Mutating a nanobody against NifX

The target is the nitrogen fixation protein NifX from Nostocales, or possibly one domain of it: MKVAFTTSDGTHIDTHFGVAKEIDVYEVTKDGFNFVETLTFEGDLEEATHEDKITPKMEAILDCKIVYVKAIGKPVGNKLIKQGITLVRAQEYDKIPDILHVLVQSLNGDAPPLLRKALSEENKELVYAYDEE

The starting binder is a nanobody (VHH): QVQLVESGGGLVQAGGSLRLSCAASGSISRILNMGWYRQAPGKQRELVAVIRFTGSTRYADSVEGRSTISSDNAKNTVYLQLSSLKPEDTAVYYCNAFATIDSSTGKVAEYWGQGTQVTVSS

The predicted pose of the binder on its target:
Amino acid sequence: MKVAFTTSDGTHIDTHFGVAKEIDVYEVTKDGFNFVETLTFEGDLEEATHEDKITPKMEAILDCKIVYVKAIGKPVGNKLIKQGITLVRAQEYDKIPDILHVLVQSLNGDAPPLLRKALSEENKELVYAYDEE
Amino acid sequence: QVQLVESGGGLVQAGGSLRLSCAASGSISRILNMGWYRQAPGKQRELVAVIRFTGSTRYADSVEGRSTISSDNAKNTVYLQLSSLKPEDTAVYYCNAFATIDSSTGKVAEYWGQGTQVTVSS
Repeated sequence: MKVAFTTSDGTHIDTHFGVAKEIDVYEVTKDGFNFVETLTFEGDLEEATHEDKITPKMEAILDCKIVYVKAIGKPVGNKLIKQGITLVRAQEYDKIPDILHVLVQSLNGDAPPLLRKALSEENKELVYAYDEE
Repeated sequence: QVQLVESGGGLVQAGGSLRLSCAASGSISRILNMGWYRQAPGKQRELVAVIRFTGSTRYADSVEGRSTISSDNAKNTVYLQLSSLKPEDTAVYYCNAFATIDSSTGKVAEYWGQGTQVTVSS
């Protein structure tokens, strides 16, 4: 499965989806995880430019099963959830390598209870919680 | 295998400067990011600075404006220049690398150095 992370340092999930300039994509299987690519997006989103920089960003990750963000706006988050994407809010100290290892464990049936909850379709509440900060 | 070796730590007076370096050796296909973390006694390890293969850099708020991270890709080496050092910067500084180890599969691994002590006296 493909998993995406909004990150500025390749290690922490430290950016809001709307302003993220880089999104790292990994392939996760029962055998491990592999780096696929870093998606890059131009500049900060500017309402005065008349450009929709959010739609191309959403389209670039539609093949991802899980998307990790620091935060995301409710309208964009709802669109991603409607596309079948599991959105997960990262904790302050979460590291991408650690999450990837736990995801591999989950695929082998060793997932912690909280991660099993996050991977199920019952995790729609996680996106709502991010919007409330 | 891969090893990260830090150097450039030591004792410095407040207001001084240090340059840390970290060299990666071994079977590395491509470095995705390299950077520096630090751990003061009784505290958790925290990010200081990172540089990505895309050229992007990130700094912790505590060192922004007085630190510069750079890389020499030919030597698989990253440098951290710290200036205007404060006693609060006293910590063990660890090099970190996240790299592809097999270009055909994209397999990745994370590596840590053993750390170098930086002590800032008042």

The site on NifX spans loop residues T7 to H12, D14 and K95, strand residues E22, D24, Y26, F33 to F35 and T38, and helical residues P97, D98 and H101. Numbering runs sequentially along each chain, not by an antibody scheme. All structures here are models, and their binding effects are estimates that no experiment has tested. Mutations are always in the binder, and each mutant is compared with the baseline, the best design so far.

1. What do R30T, R58L and E110L do together? R30 in CDR1 has no steady target contact, R58 in CDR2 forms salt bridges with target D9 and D14, and E110 in CDR3 pairs with target K95. Result: Computed binding goes down, and the mutant cannot be placed reliably on NifX. Lost charge pairing is a plausible cause, though no single mutation can be blamed.

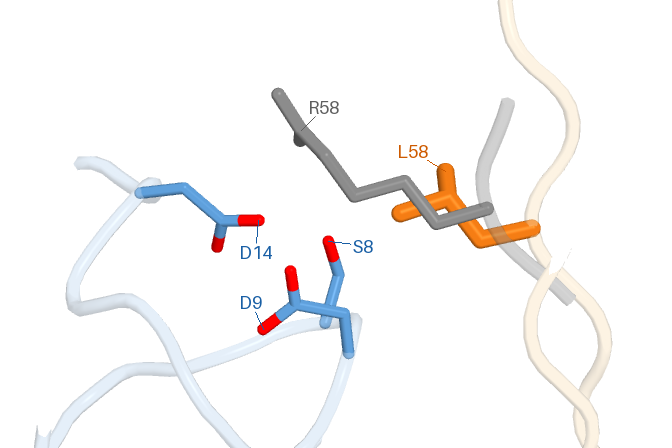
R58L beside target S8, D9 and D14, with the old side chain gray, the new one orange and target residues blue. Dashes in these pictures mark polar contacts in a single prediction; only those that persist from model to model count as bonds in the text.

2. Binder L32 in CDR1 and T100 in CDR3 both rest against target F35. How does L32V with T100F fare? Result: The pair is expected to hurt, and the binding geometry becomes uncertain. Shortening one side chain while greatly enlarging the other may spoil the fit around that ring.

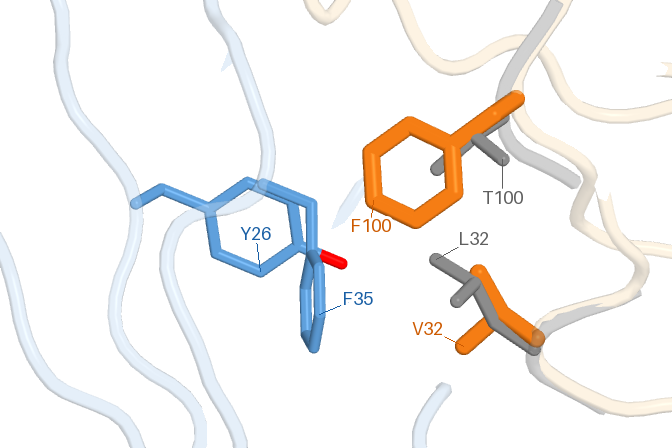
T100F and L32V near target Y26 and F35, with the mutant laid onto the baseline's pose.

3. What follows from F53L, T54A and F98M? In CDR2, F53 lies against target F35 and T38, and T54 hydrogen-bonds to target E22. In CDR3, F98 touches target Y26 and P97. Result: Predicted affinity is about the same, so the baseline stays. L53 and A54 make no steady contact, and M98 keeps only target P97. Binder N33 gains a hydrogen bond to target T11 and binder R52 packs against target E22, perhaps offsetting the losses.

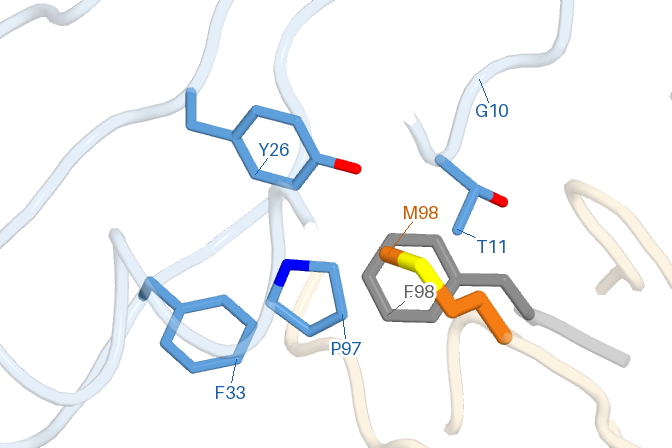
F98M among target Y26, F33 and P97.

4. G106 in CDR3 makes a backbone-to-backbone hydrogen bond with target F35. What does G106E change? Result: Predicted affinity is lower, with no dependable pose. Glutamate's length or negative charge may be awkward beside this strand of an acidic target.

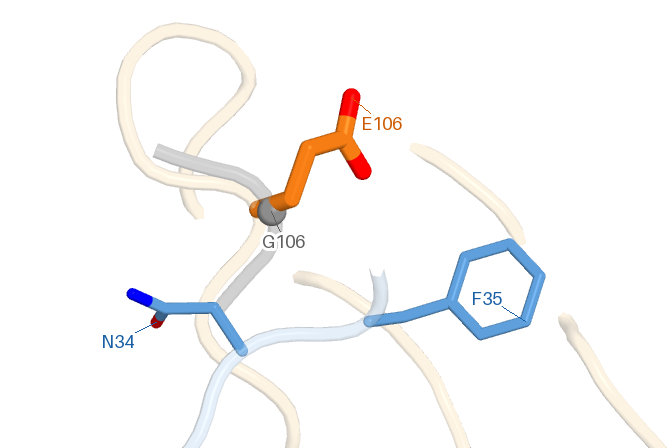
G106E beside target N34 and F35.

5. S56 in CDR2 hydrogen-bonds to target E22. What is the effect of S56R? Result: Computed binding hardly moves, and the mutation is not kept. R56 forms a salt bridge with target E22 and touches target S8. The new ion pair may only repay the cost of ordering and desolvating a long side chain.

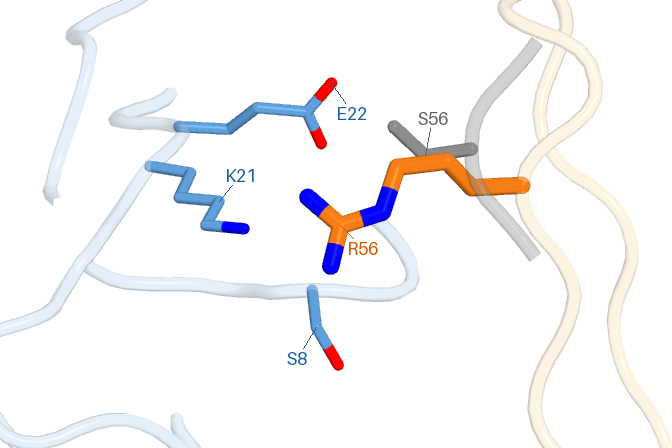
S56R with target S8, K21 and E22.

6. How do N33V, F53H and G106N act together? Binder N33 in CDR1 only grazes target D9, G10 and T11, F53 leans on target F35 and T38, and G106 bonds to the target F35 backbone. Result: Computed binding goes up, and this mutant becomes the baseline. V33 packs against target G10, H53 has no steady contact, and N106 retains the backbone bond. Binder V108 gains a backbone bond with target F33, and binder F98 reaches target L100. Binder T105 replaces K107 in bonding to target N34, while binder T100 loses its packing on target F35. Better pairing of CDR3 with the strand may contribute, but the credit belongs to the whole set.

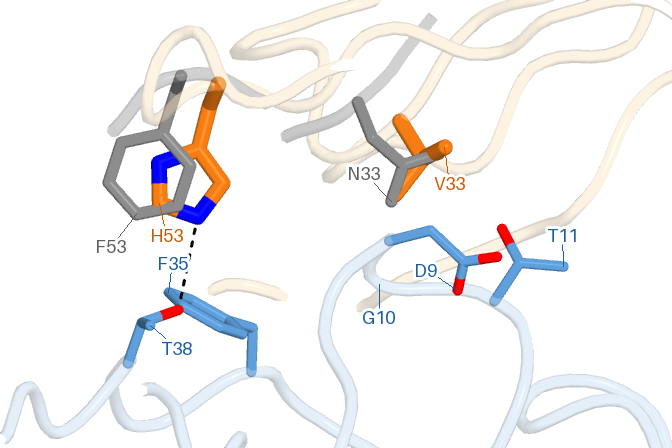
N33V and F53H with target D9, G10, T11, F35 and T38.

7. Binder F98 now sits among target Y26, F33, P97 and L100. What happens with F98Y? Result: The mutation is expected to hurt, and the model settles on no clear pose. This largely nonpolar pocket probably lacks room or a partner for the added hydroxyl.

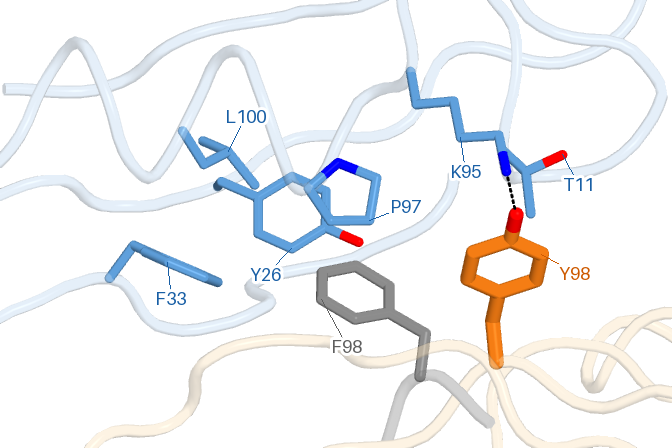
F98Y surrounded by target Y26, F33, P97 and L100.

8. In CDR3, T105 makes a hydrogen bond involving the backbone with target N34, and K107 brushes target D31, F33 and N34. What comes of T105S plus K107M? Result: Predicted affinity is lower, and the placement is unreliable. Losing threonine's branch might loosen the loop, though the two effects cannot be separated.

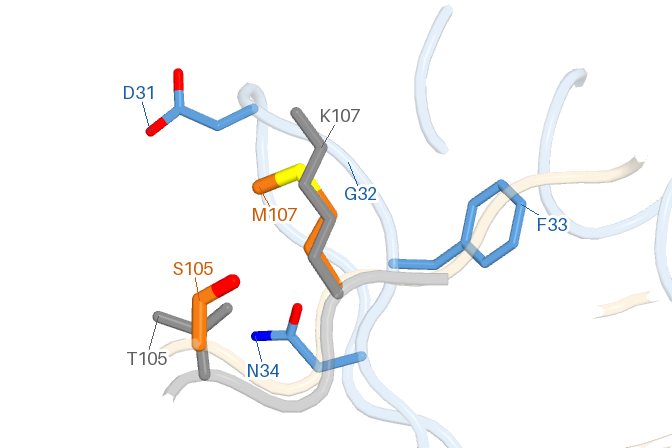
K107M and T105S along target D31 to N34.

9. What about T105I alone, at the residue bonded to target N34? Result: Computed binding goes down. I105 loses the hydrogen bond and scarcely reaches N34. Isoleucine keeps the branch but replaces the hydroxyl with a larger nonpolar group, so the loop may need threonine's particular mix of shape and polarity.

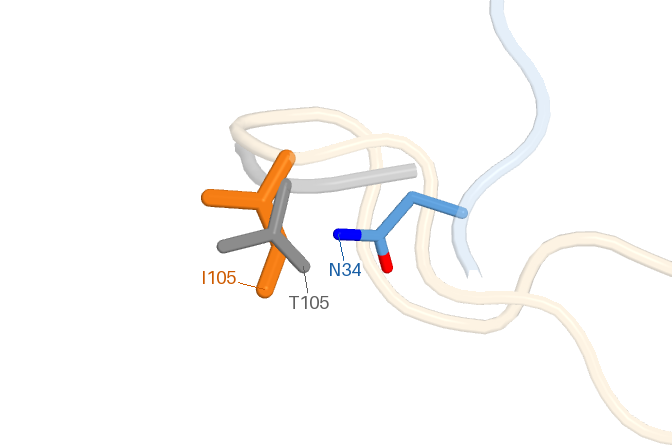
T105I next to target N34.

10. How does F98L fare in the pocket where the binder's ring meets target Y26, F33, P97 and L100? Result: Predicted affinity is higher, and F98L joins the baseline. L98 packs only against target P97, while binder K107 gains a hydrogen bond to the backbone of target D31. Since contact in the pocket shrinks, a compact side chain may simply let CDR3 settle more comfortably. That would fit the setback with tyrosine and the neutral mutant containing methionine.

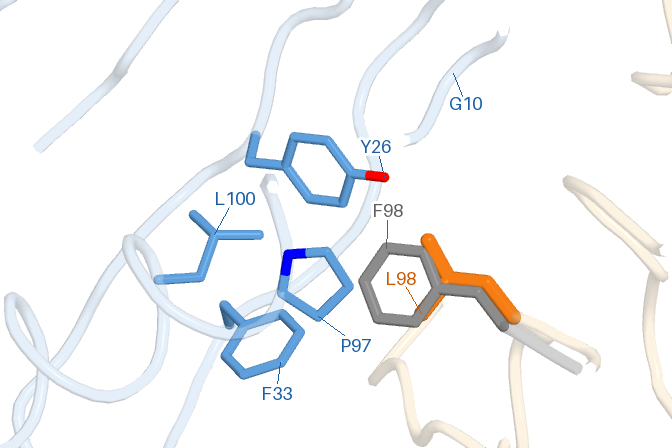
F98L with target Y26, F33, P97 and L100.

11. What do V33A, V50I and E110T do? Binder V33 touches target G10, and V50 in CDR2 touches target D9. E110 pairs with target K95 and rests on P97, close to the like-charged target D98. Result: Computed binding goes down sharply, leaving no trustworthy pose. Altered fit against the target loop and the lost salt bridge could each outweigh any relief from repulsion.

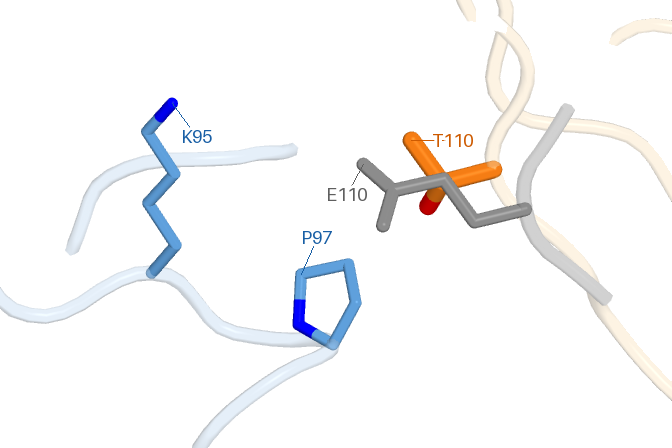
E110T near target K95 and P97.

12. R52 in CDR2 forms salt bridges with target E22 and D24, hydrogen-bonds to T38 and lies against D9. Binder V33 meets target G10, and T105 bonds to target N34. What is the effect of V33L, R52L and T105Q? Result: Predicted affinity is far lower, and the pose is unresolved. Leucine cannot supply arginine's polar network, making R52L a natural suspect, but the other mutations may share the blame.

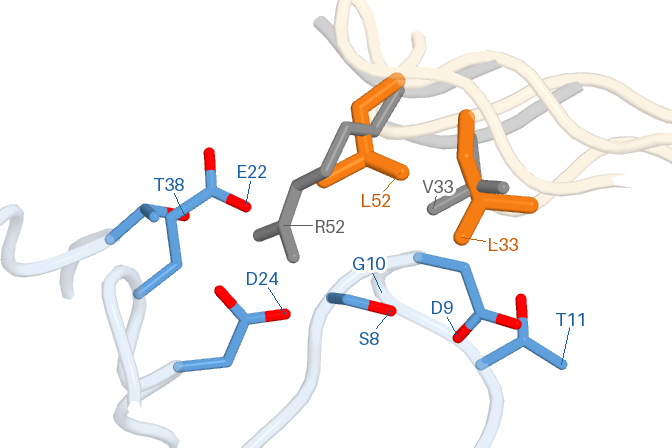
R52L and V33L near target G10, E22, D24 and T38, with the mutant superposed on the baseline's pose.

13. Binder T54 hydrogen-bonds to target E22. What does the similarly shaped T54V do? Result: It is expected to hurt. V54 packs against target T38 instead, and binder K107 loses its bond to target D31. Alanine was tolerated here in mutant 3, so the trouble may be nonpolar bulk beside a carboxylate more than the missing hydroxyl.

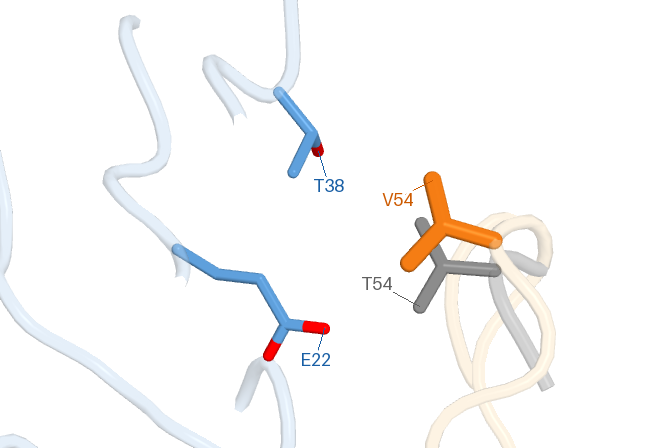
T54V with target E22 and T38.

14. How do R58H, D102S and K107Q fare? R58 pairs with target D9 and D14, D102 in CDR3 has no steady contact, and K107 bonds to the target D31 backbone. Result: Predicted affinity is essentially unchanged, and the baseline stands. H58 stays against target D9 without the salt bridges, S102 makes no steady contact, and Q107 only skims the target. New packing of binder R52 on target G10 and binder H53 on target F35 may compensate.

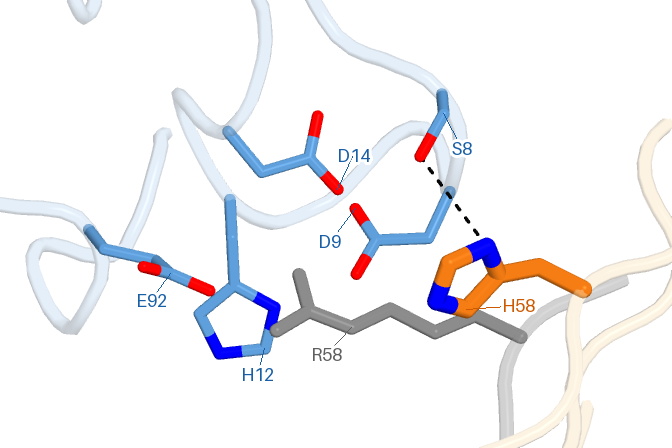
R58H near target D9, H12 and D14.

15. What happens when R58L, at the contact with target D9 and D14, is combined with T105S, at the bond to target N34? Result: Computed binding goes down steeply. L58 still touches D9 but forms no salt bridges, and S105 keeps its bond. Binder Y37 and H53 gain packing on target H12 and F35, respectively. Histidine also gave up those salt bridges without such a drop, so leucine may be too nonpolar for the acidic patch, or T105S may be costly in a way the contacts do not show.

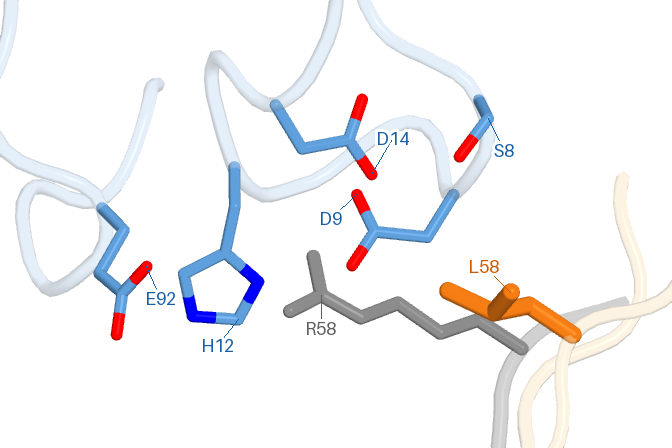
R58L with target D9, H12 and D14.

16. Binder T100 now makes only glancing contact with target F35, and K107 bonds to the target D31 backbone. What do T100I and K107L bring? Result: The pair is expected to help and enters the baseline. I100 packs against target F35, L107 lightly touches target F33 and N34, and binder T54 loses its bond to target E22. Isoleucine may cover the ring better than threonine without phenylalanine's bulk, although neither mutation is tested alone.

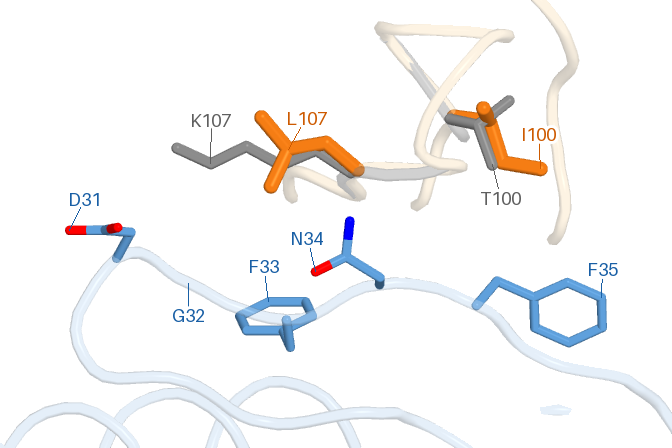
K107L and T100I along target D31 to F35.

17. Binder V50 lies against the acidic target D9. What does V50K do there? Result: Predicted affinity is much lower. K50 forms no salt bridge with D9, instead touching and hydrogen-bonding to target T11. The framework's Y37 and L47 lose their contacts with target K95 and H12, respectively. A long, charged side chain probably pries apart a closely fitted region.

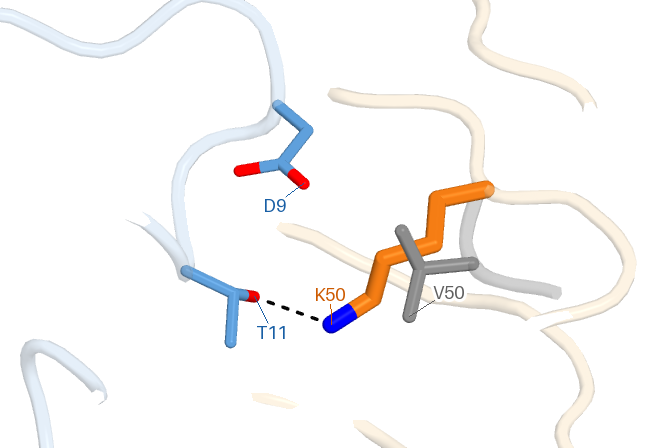
V50K beside target D9 and T11.

18. What follows from S56R, R58Y and A99I? S56 now just grazes target S8, R58 touches target H12 and pairs with D9 and D14, and A99 in CDR3 has no steady contact. Result: Computed binding stays about level, so the baseline is retained. R56 pairs with target E22, Y58 rests on target D9, and I99 makes no steady contact. Binder H53 replaces R52 in bonding to target T38, and binder T105 loses its bond to target N34. Binder V33 and L107 gain packing on target T11 and G32, respectively, and the exchanges appear to cancel.

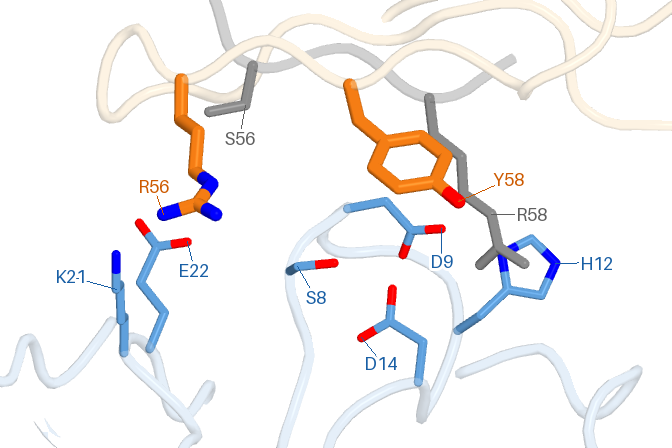
R58Y and S56R with target S8, D9, H12, D14 and E22.

The best design is mutant 16, carrying N33V, F53H, F98L, T100I, G106N and K107L. Its modeled interface is confident, and its predicted affinity is far higher than at the start.

Its sequence is: QVQLVESGGGLVQAGGSLRLSCAASGSISRILVMGWYRQAPGKQRELVAVIRHTGSTRYADSVEGRSTISSDNAKNTVYLQLSSLKPEDTAVYYCNALAIIDSSTNLVAEYWGQGTQVTVSS

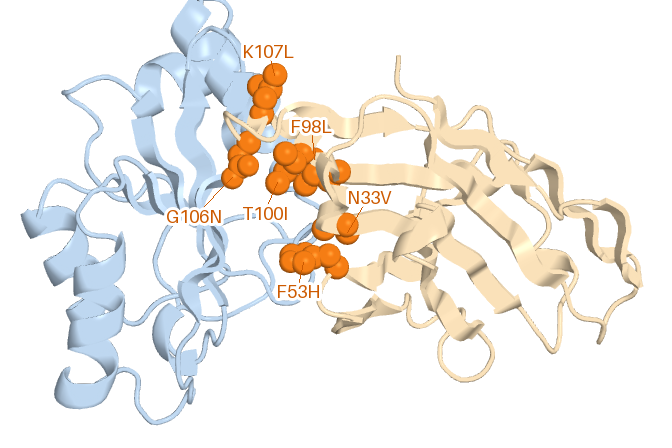
The whole final complex, with the target pale blue, the binder pale orange and side chains that differ from the start as orange spheres.

Against NifX, the predictions favor a CDR3 that follows the target strand from F33 to F35, hydrogen-bonded through binder T105, N106 and V108. They favor medium-sized aliphatic side chains over the nonpolar surface: binder L32 and I100 on target F35, V108 on target Y26, F33 and F35, and L98 on target P97. Compact valines at binder positions 33 and 50 suit the target loop at D9 and G10, with framework Y37 and L47 resting on target K95 and H12.

The favored design also keeps binder R52 against target E22 and D24, and E110 against target K95, although neither is mutated alone. Binder R58 pairs with target D9 and D14, but histidine or tyrosine is tolerated there in combination with other changes. Arginine at binder position 56 adds a salt bridge without a predicted gain.

The clearest things to avoid in the binder, each from a single mutation, are lysine at 50, valine at 54, tyrosine at 98, isoleucine at 105 and glutamate at 106. Leucine at 58 and serine at 105 are also suspect, since every mutant containing either has lower predicted affinity.